Scientist: The target is small ribosomal subunit protein bS6 from Chloroflexota: MKRYELMWIIGGLLDDQAAEESLSNVTKSISLPKKSKITKAEIWAKRKLSYIINNFEEGTYFLADIEAEPESIIQLENILKENVSVIRHLITIKEKFKPYKVSTK

The starting nanobody, numbered sequentially rather than by an antibody scheme, is: EVQLVESGGGLVQPGGSLRLSCAASRFTYDFPTMYWVRQAPGKGLEWVSEIRQYNGSTKYPDSVKGRFTISRDNAKNTLYLQMNSLRPEDTAVYYCAAFDFVIDPGGFLRPVDYRGQGTLVTVSS

The predicted pose of the binder on its target:
């Protein structure tokens, strides 16, 4: 298994209870037995979007650490893409498992 | 467009304290994750603290835990690093940084990092 970082956005500004319920539902859907495991997940931000997406002006952002078999990433991408509540997602590889991000171009 | 400006560096004796500040140039730009990194002479970048806006949680590596405290004043868009019990090995250029995700004009979600120009901290007798 390799470590990945996952970000996703739910349309709208969810209150804390709705955000926690959404977090639980999404993390459950991408926890695949023997293929992927969520090691940490949290509500990251609630804010206005840079652009209107699916008629949403605002979104609730979630950030997670995931351990997954590399071959399962396509399946995770499809699960997130097919979730009608998830308006955007991004999965990136987490090389060396360092917590800092200093510079990107 | 986004600028992070560090201040508060200087010369301090071992055992001393110093508080670094980081101001963001845009009044309304709220960063969900901010952090401090440092670079000692001849060394690579080392992460020294992180704070999350949403829940205020903080993280530190063992090298500074108990001595450094990160905090944020949301009304002023200012990040702080309180450094206590300073040691010569804390000598470095300290950078304020922010991590965010943006949605580009093509609709793709992209990670972005911002970093200031740094402020020098010298811990010496």

Colleague: None of these binders has been made or tested, so structures and outcomes alike are predictions.

Scientist: The first trial is Pro32Phe+Gly107Asp. The binder's Pro32, in CDR1, rests against target Trp44, Ala45 and Arg47, while Gly107, in CDR3, makes a backbone hydrogen bond to target Arg88. Is this bad news for binding?

Colleague: Yes, predicted binding suffers, and no reliable pose emerges. Phenylalanine may be too bulky for the proline's niche, but either edit could be responsible.

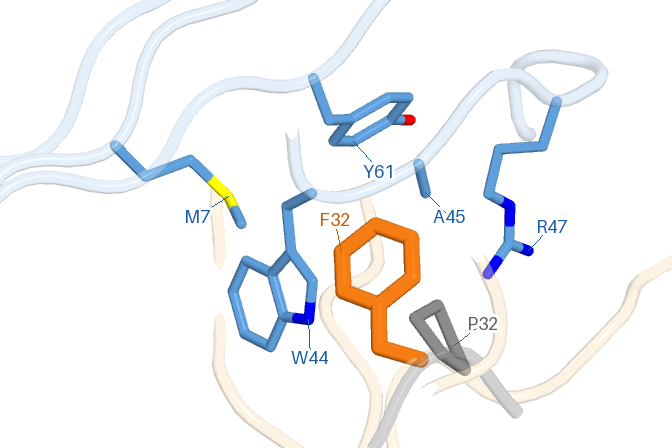
Pro32Phe, with the old side chain gray, the new one orange, and target residues including Trp44, Ala45 and Arg47 blue. In every panel, a dashed line is a polar contact in that particular model; the text follows the consensus of the predictions, so the two can differ.

Scientist: In Thr33Leu+Glu50Met, CDR1's Thr33 hydrogen-bonds to target Trp44, and CDR2's Glu50 has no lasting contact. Upgrade or downgrade?

Colleague: A predicted downgrade. The pose is uncertain, but leucine has no hydroxyl, so losing that hydrogen bond may contribute.

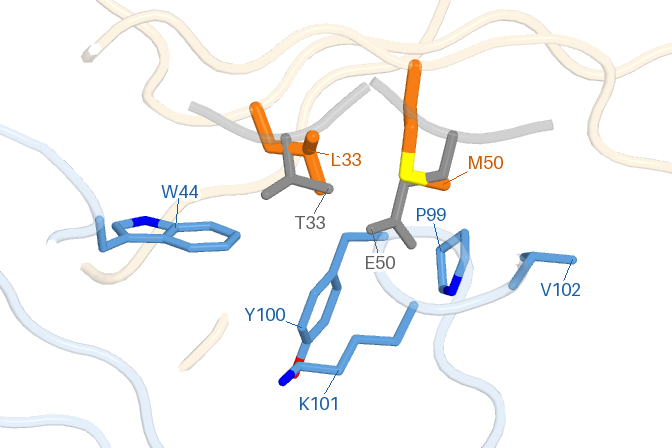
Thr33Leu+Glu50Met, with target Trp44, Tyr100 and Lys101.

Scientist: Would Gly107Leu alone, at the backbone contact with target Arg88, make the binder lose grip?

Colleague: Yes, its grip is expected to loosen, with no dependable pose. Glycine allows unusual backbone angles, which may matter to the loop in this particular sequence.

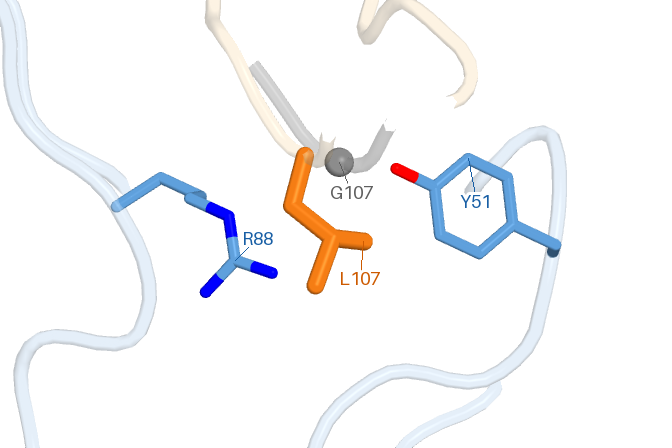
Gly107Leu, with target Tyr51 and Arg88.

Scientist: Gly107Asp+Pro111Leu changes that glycine and a CDR3 proline lying against target Leu90. Does binding suffer?

Colleague: It is predicted to, and the new contacts are unclear. Replacing both a flexible residue and a rigid one could reshape the loop.

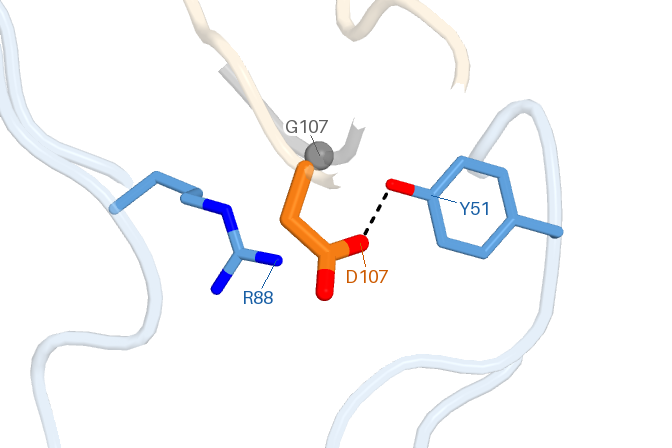
Gly107Asp, with target Tyr51 and Arg88.

Scientist: Also in CDR3, Phe99 leans on target Trp44 and Asp104 grazes target Tyr51. Is Phe99Ala+Asp104Tyr a step up or down?

Colleague: A step down in computed binding, without a trustworthy pose. Alanine might leave a gap, or tyrosine might crowd the loop.

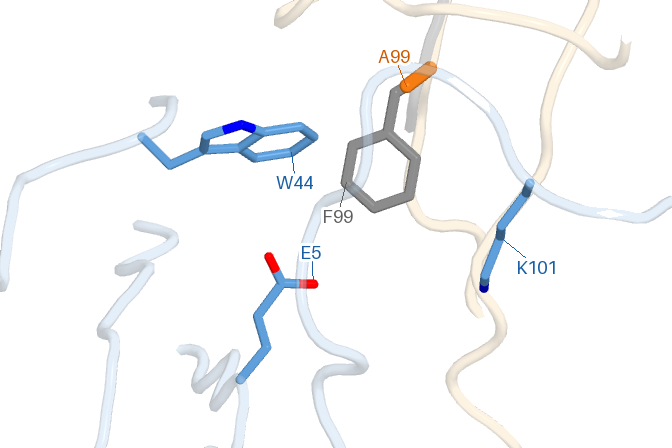
Phe99Ala, with target Glu5, Trp44 and Lys101.

Scientist: CDR2's Arg52 forms a salt bridge with target Glu42, touches Trp44 and sits near the like-charged Lys40. CDR3's Leu109 nestles among target Met7, Ile9, His89 and Leu90. Would Arg52Trp+Leu109Trp loosen the grip?

Colleague: Yes, the modelled grip loosens. Neither tryptophan can be placed reliably, but one removes the salt bridge's positive charge and the other may overfill a hydrophobic patch.

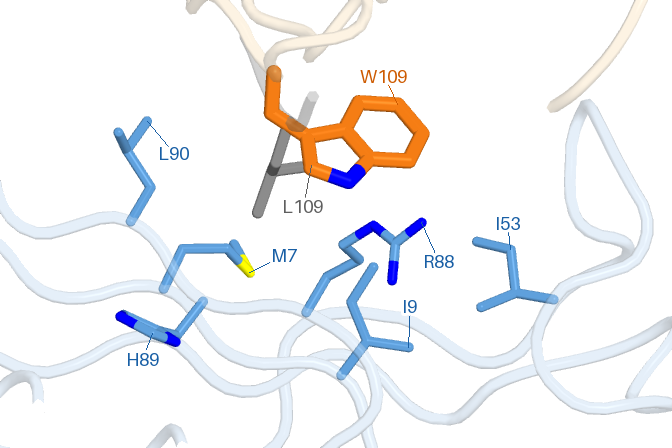
Leu109Trp laid onto the earlier design's pose, with target Met7, Ile9, His89 and Leu90.

Scientist: Tyr54, in CDR2, hydrogen-bonds to target Asp16 and lies against Ile43 and Lys46. Is Tyr54Asp bad news?

Colleague: Yes, predicted binding falls. The pose is unresolved, though aspartate plausibly gives up the ring's packing and repels Asp16.

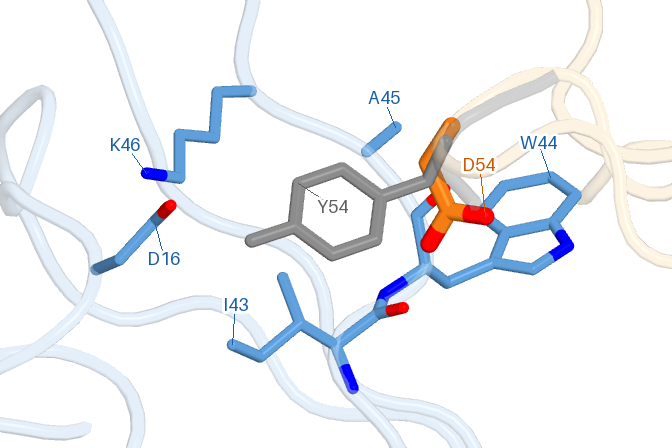
Tyr54Asp laid onto the earlier design's pose, with target Asp16, Ile43 and Lys46.

Scientist: Pro32Leu changes only the proline against target Trp44, Ala45 and Arg47. Upgrade or downgrade?

Colleague: A predicted downgrade, with no settled pose. Proline's compact ring may both fit that surface and hold CDR1 in shape.

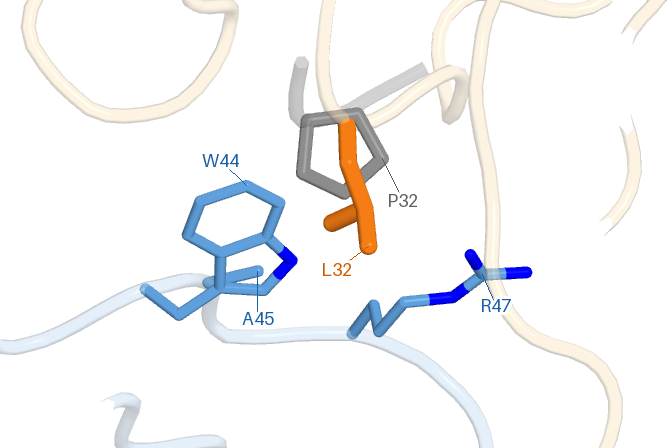
Pro32Leu, with target Trp44, Ala45 and Arg47.

Scientist: Tyr54Gln+Gly107Tyr alters the hydrogen-bond partners of target Asp16 and Arg88. Would the hold weaken?

Colleague: Yes, it is expected to, though the contacts are uncertain. Glutamine can hydrogen-bond but lacks a broad ring, which may matter, as may replacing the glycine.

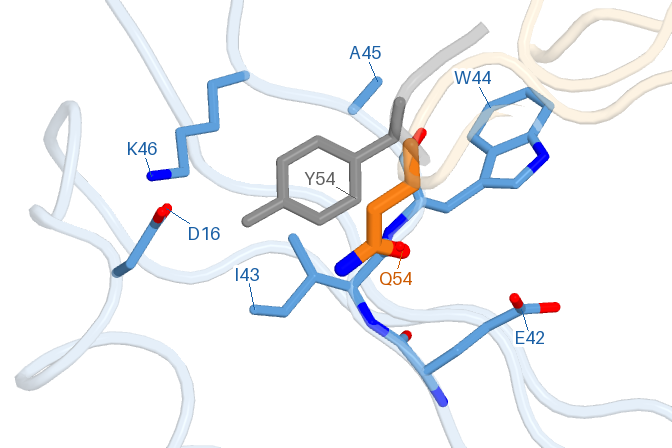
Tyr54Gln laid onto the earlier design's pose, with target Asp16, Ile43 and Lys46.

Scientist: CDR1's Tyr35 hydrogen-bonds to the backbone of target Lys101, and the binder's Phe99 meets target Trp44. Does Tyr35Met+Phe99Leu hurt binding?

Colleague: In the prediction, yes, and no clear pose appears. Losing the tyrosine hydroxyl is a possible cause, but the pair doesn't isolate it.

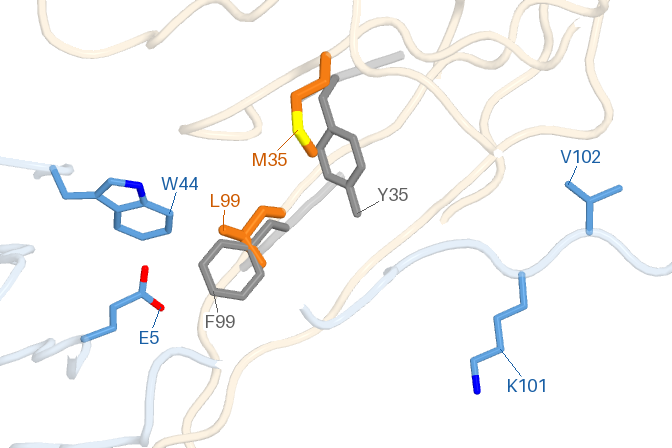
Tyr35Met+Phe99Leu, with target Trp44 and Lys101.

Scientist: Asn55, in CDR2, has no regular partner on the target. Is Asn55Tyr an upgrade or a downgrade?

Colleague: A predicted upgrade, and it becomes the working design. Tyr55 lies against target Glu42 and Ile43. Its larger side chain probably covers strand surface that asparagine left unused, outweighing the lost contact between binder Phe99 and target Trp44.

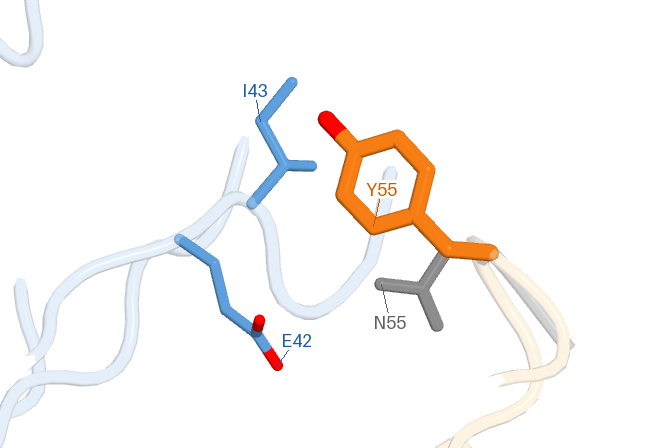
Asn55Tyr, with target Glu42 and Ile43.

Scientist: On that design, Gly107Leu+Asp113Tyr changes the glycine bonded to target Arg88 and a CDR3 aspartate with no stable contact. Would it lose grip?

Colleague: No, the modelled grip tightens, and both edits carry forward. Leu107 touches target Tyr51 and Arg88 and hydrogen-bonds to both through its backbone. Tyr113 meets target Lys98 and Pro99, and binder Phe99 returns to target Trp44. Since Gly107Leu alone hurt the starting design, Tyr113 may supply the gain, or leucine may fit only in this new context.

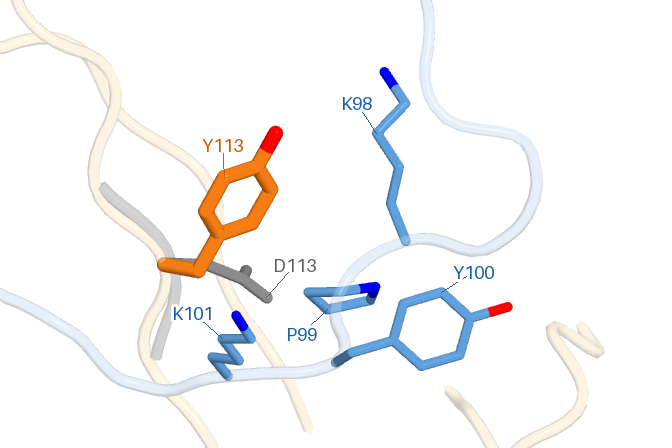
Asp113Tyr, with target Lys98, Pro99, Tyr100 and Lys101.

Scientist: CDR3's Ile103 contacts target Tyr51 and Ile53, with a backbone hydrogen bond to Ser50. Ile103Tyr+Tyr113Leu changes it along with the ring against target Lys98 and Pro99. Bad news?

Colleague: Yes, predicted binding suffers badly, leaving no credible pose. Tyrosine may crowd the isoleucine's site, while leucine may be a poor substitute for a flat ring.

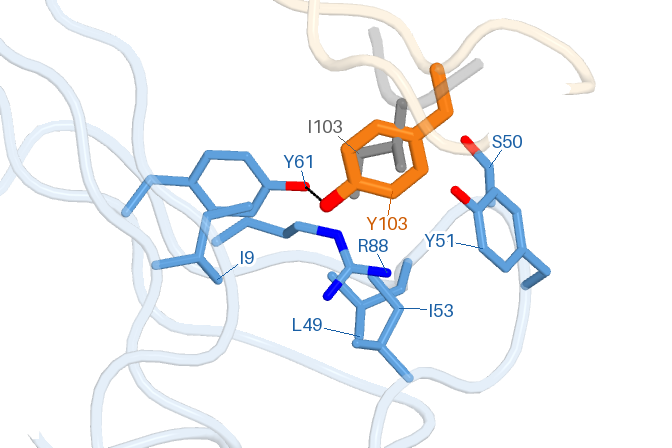
Ile103Tyr, with target Ser50, Tyr51 and Ile53.

Scientist: The binder's Arg52 still pairs with target Glu42 near Lys40, and now touches Leu63. CDR3's Arg110 only brushes target Leu90. Is Arg52Glu+Arg110Tyr a step up or down?

Colleague: A large step down in computed binding. The pose is uncertain, but reversing the charge probably turns attraction to Glu42 into repulsion. Arg110Tyr could contribute too.

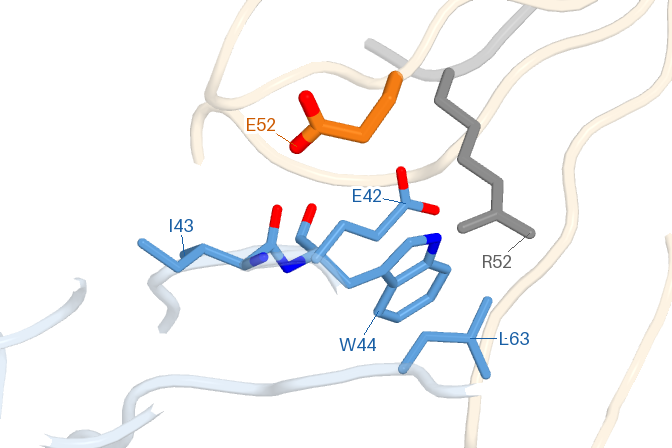
Arg52Glu, with target Glu42, Trp44 and Leu63.

Scientist: Tyr113Phe removes the hydroxyl from the ring beside target Lys98 and Pro99. Would the grip slip?

Colleague: No, the predicted grip stays about the same, and the working design keeps tyrosine. Phe113 rests on target Phe97 and Pro99, suggesting that the hydroxyl adds little.

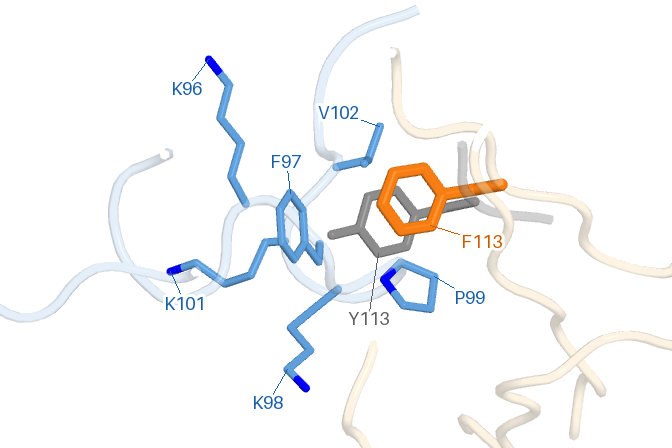
Tyr113Phe, with target Phe97, Lys98 and Pro99.

Scientist: In the working design, Pro32 still sits against target Trp44, Ala45 and Arg47. Is Pro32Leu bad news in this setting?

Colleague: Yes, predicted binding drops sharply, with no reliable pose. The contacts added elsewhere apparently can't make up for the proline.

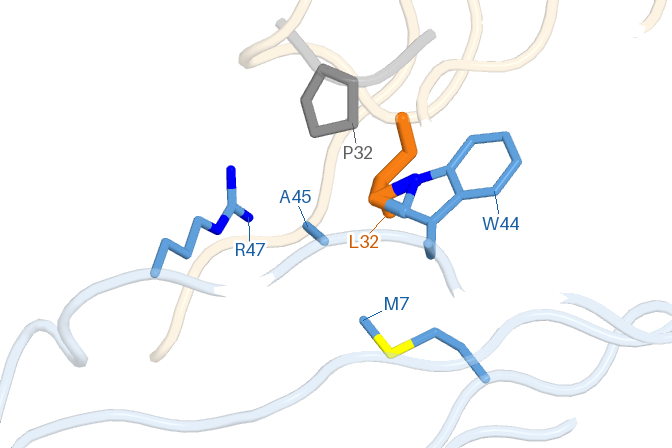
Pro32Leu, with target Met7, Trp44, Ala45 and Arg47.

Scientist: CDR1's Phe31 has no consistent target contact, while CDR3's Phe99 leans on target Trp44. Is Phe31Leu+Phe99Val an upgrade or a downgrade?

Colleague: A predicted upgrade, so both edits stay. Leu31 has no lasting contact either, and Val99 only grazes Trp44. Elsewhere, binder Val112 meets target Lys101 and framework Gln117 hydrogen-bonds to the backbone of target Ser103, while binder Tyr55 loses a hydrogen bond to target Glu20. The edited residues' own contacts don't explain the gain, so the loops may be settling differently.

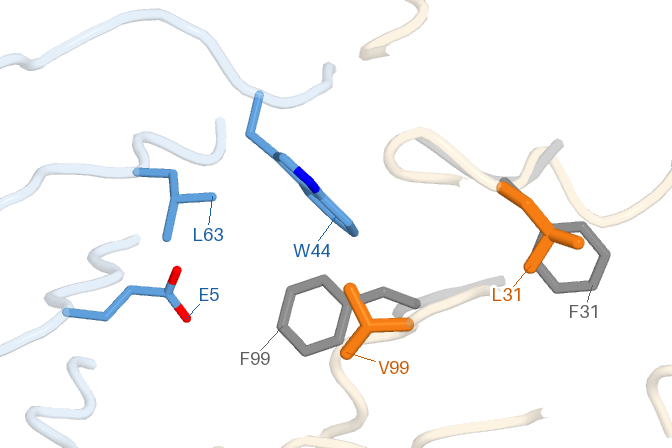
Phe31Leu+Phe99Val, with target Glu5, Trp44 and Leu63.

Scientist: Pro105, in CDR3, rests on target Tyr51. Would Pro105Ser lose grip?

Colleague: No, its grip is expected to tighten, and the edit is kept. Ser105 hardly reaches Tyr51, but binder Leu107 regains its packing there, and binder Phe101 recovers a backbone hydrogen bond to target Arg47. A less rigid loop may let those neighbours seat better.

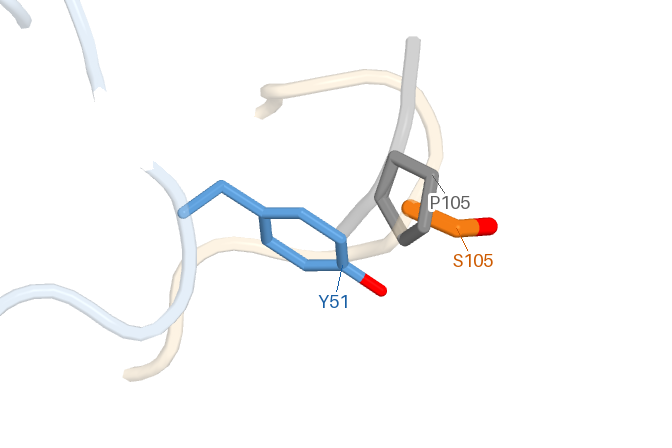
Pro105Ser, with target Tyr51.

Scientist: Which design comes out best overall?

Colleague: The one carrying Phe31Leu+Asn55Tyr+Phe99Val+Pro105Ser+Gly107Leu+Asp113Tyr. It has a confidently modelled interface and is predicted to bind far better than the start. Its sequence is: EVQLVESGGGLVQPGGSLRLSCAASRFTYDLPTMYWVRQAPGKGLEWVSEIRQYYGSTKYPDSVKGRFTISRDNAKNTLYLQMNSLRPEDTAVYYCAAVDFVIDSGLFLRPVYYRGQGTLVTVSS

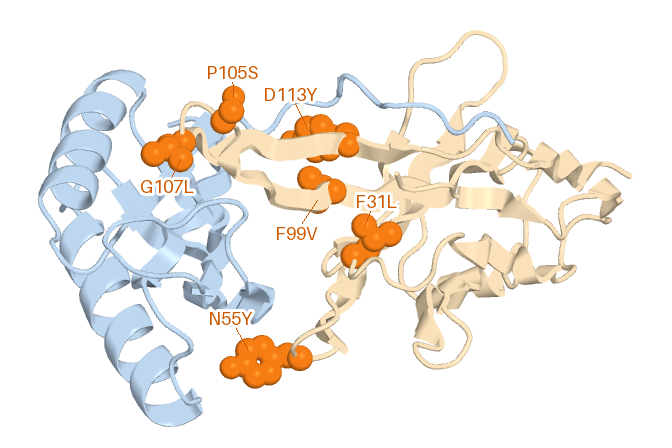
The whole final complex, with the target pale blue, the binder pale orange, and side chains that differ from the start as orange spheres.

Scientist: So what does this target want from a binder?

Colleague: The predictions favor a hydrophobic CDR3 face, with Phe101, Ile103, Leu109 and Pro111 covering target Met7, Ile9, Trp44, Ile53 and Leu90. Around target Trp44, they favor compact Pro32 and hydrogen-bonding Thr33, with the aromatic Tyr54 and Tyr55 lying along that strand and bonding to the target helix at Asp16 and Glu20. Opposite charges pair binder Arg52, Lys59 and Asp100 with target Glu42, Asp65 and Arg47, respectively.

The target's tail, from Lys98 to Ser103, appears to suit an aromatic ring at binder position 113, supported by Tyr35 and by backbone hydrogen bonds from framework Arg115. Serine is favored at binder position 105, whereas Leu31, Val99 and Leu107 have support only in combination with other edits.

The predictions argue most clearly against leucine at binder position 32 and aspartate at 54. Paired edits also suggest, less firmly, keeping the positive charge at 52 and avoiding bulky aromatics at 103 and 109.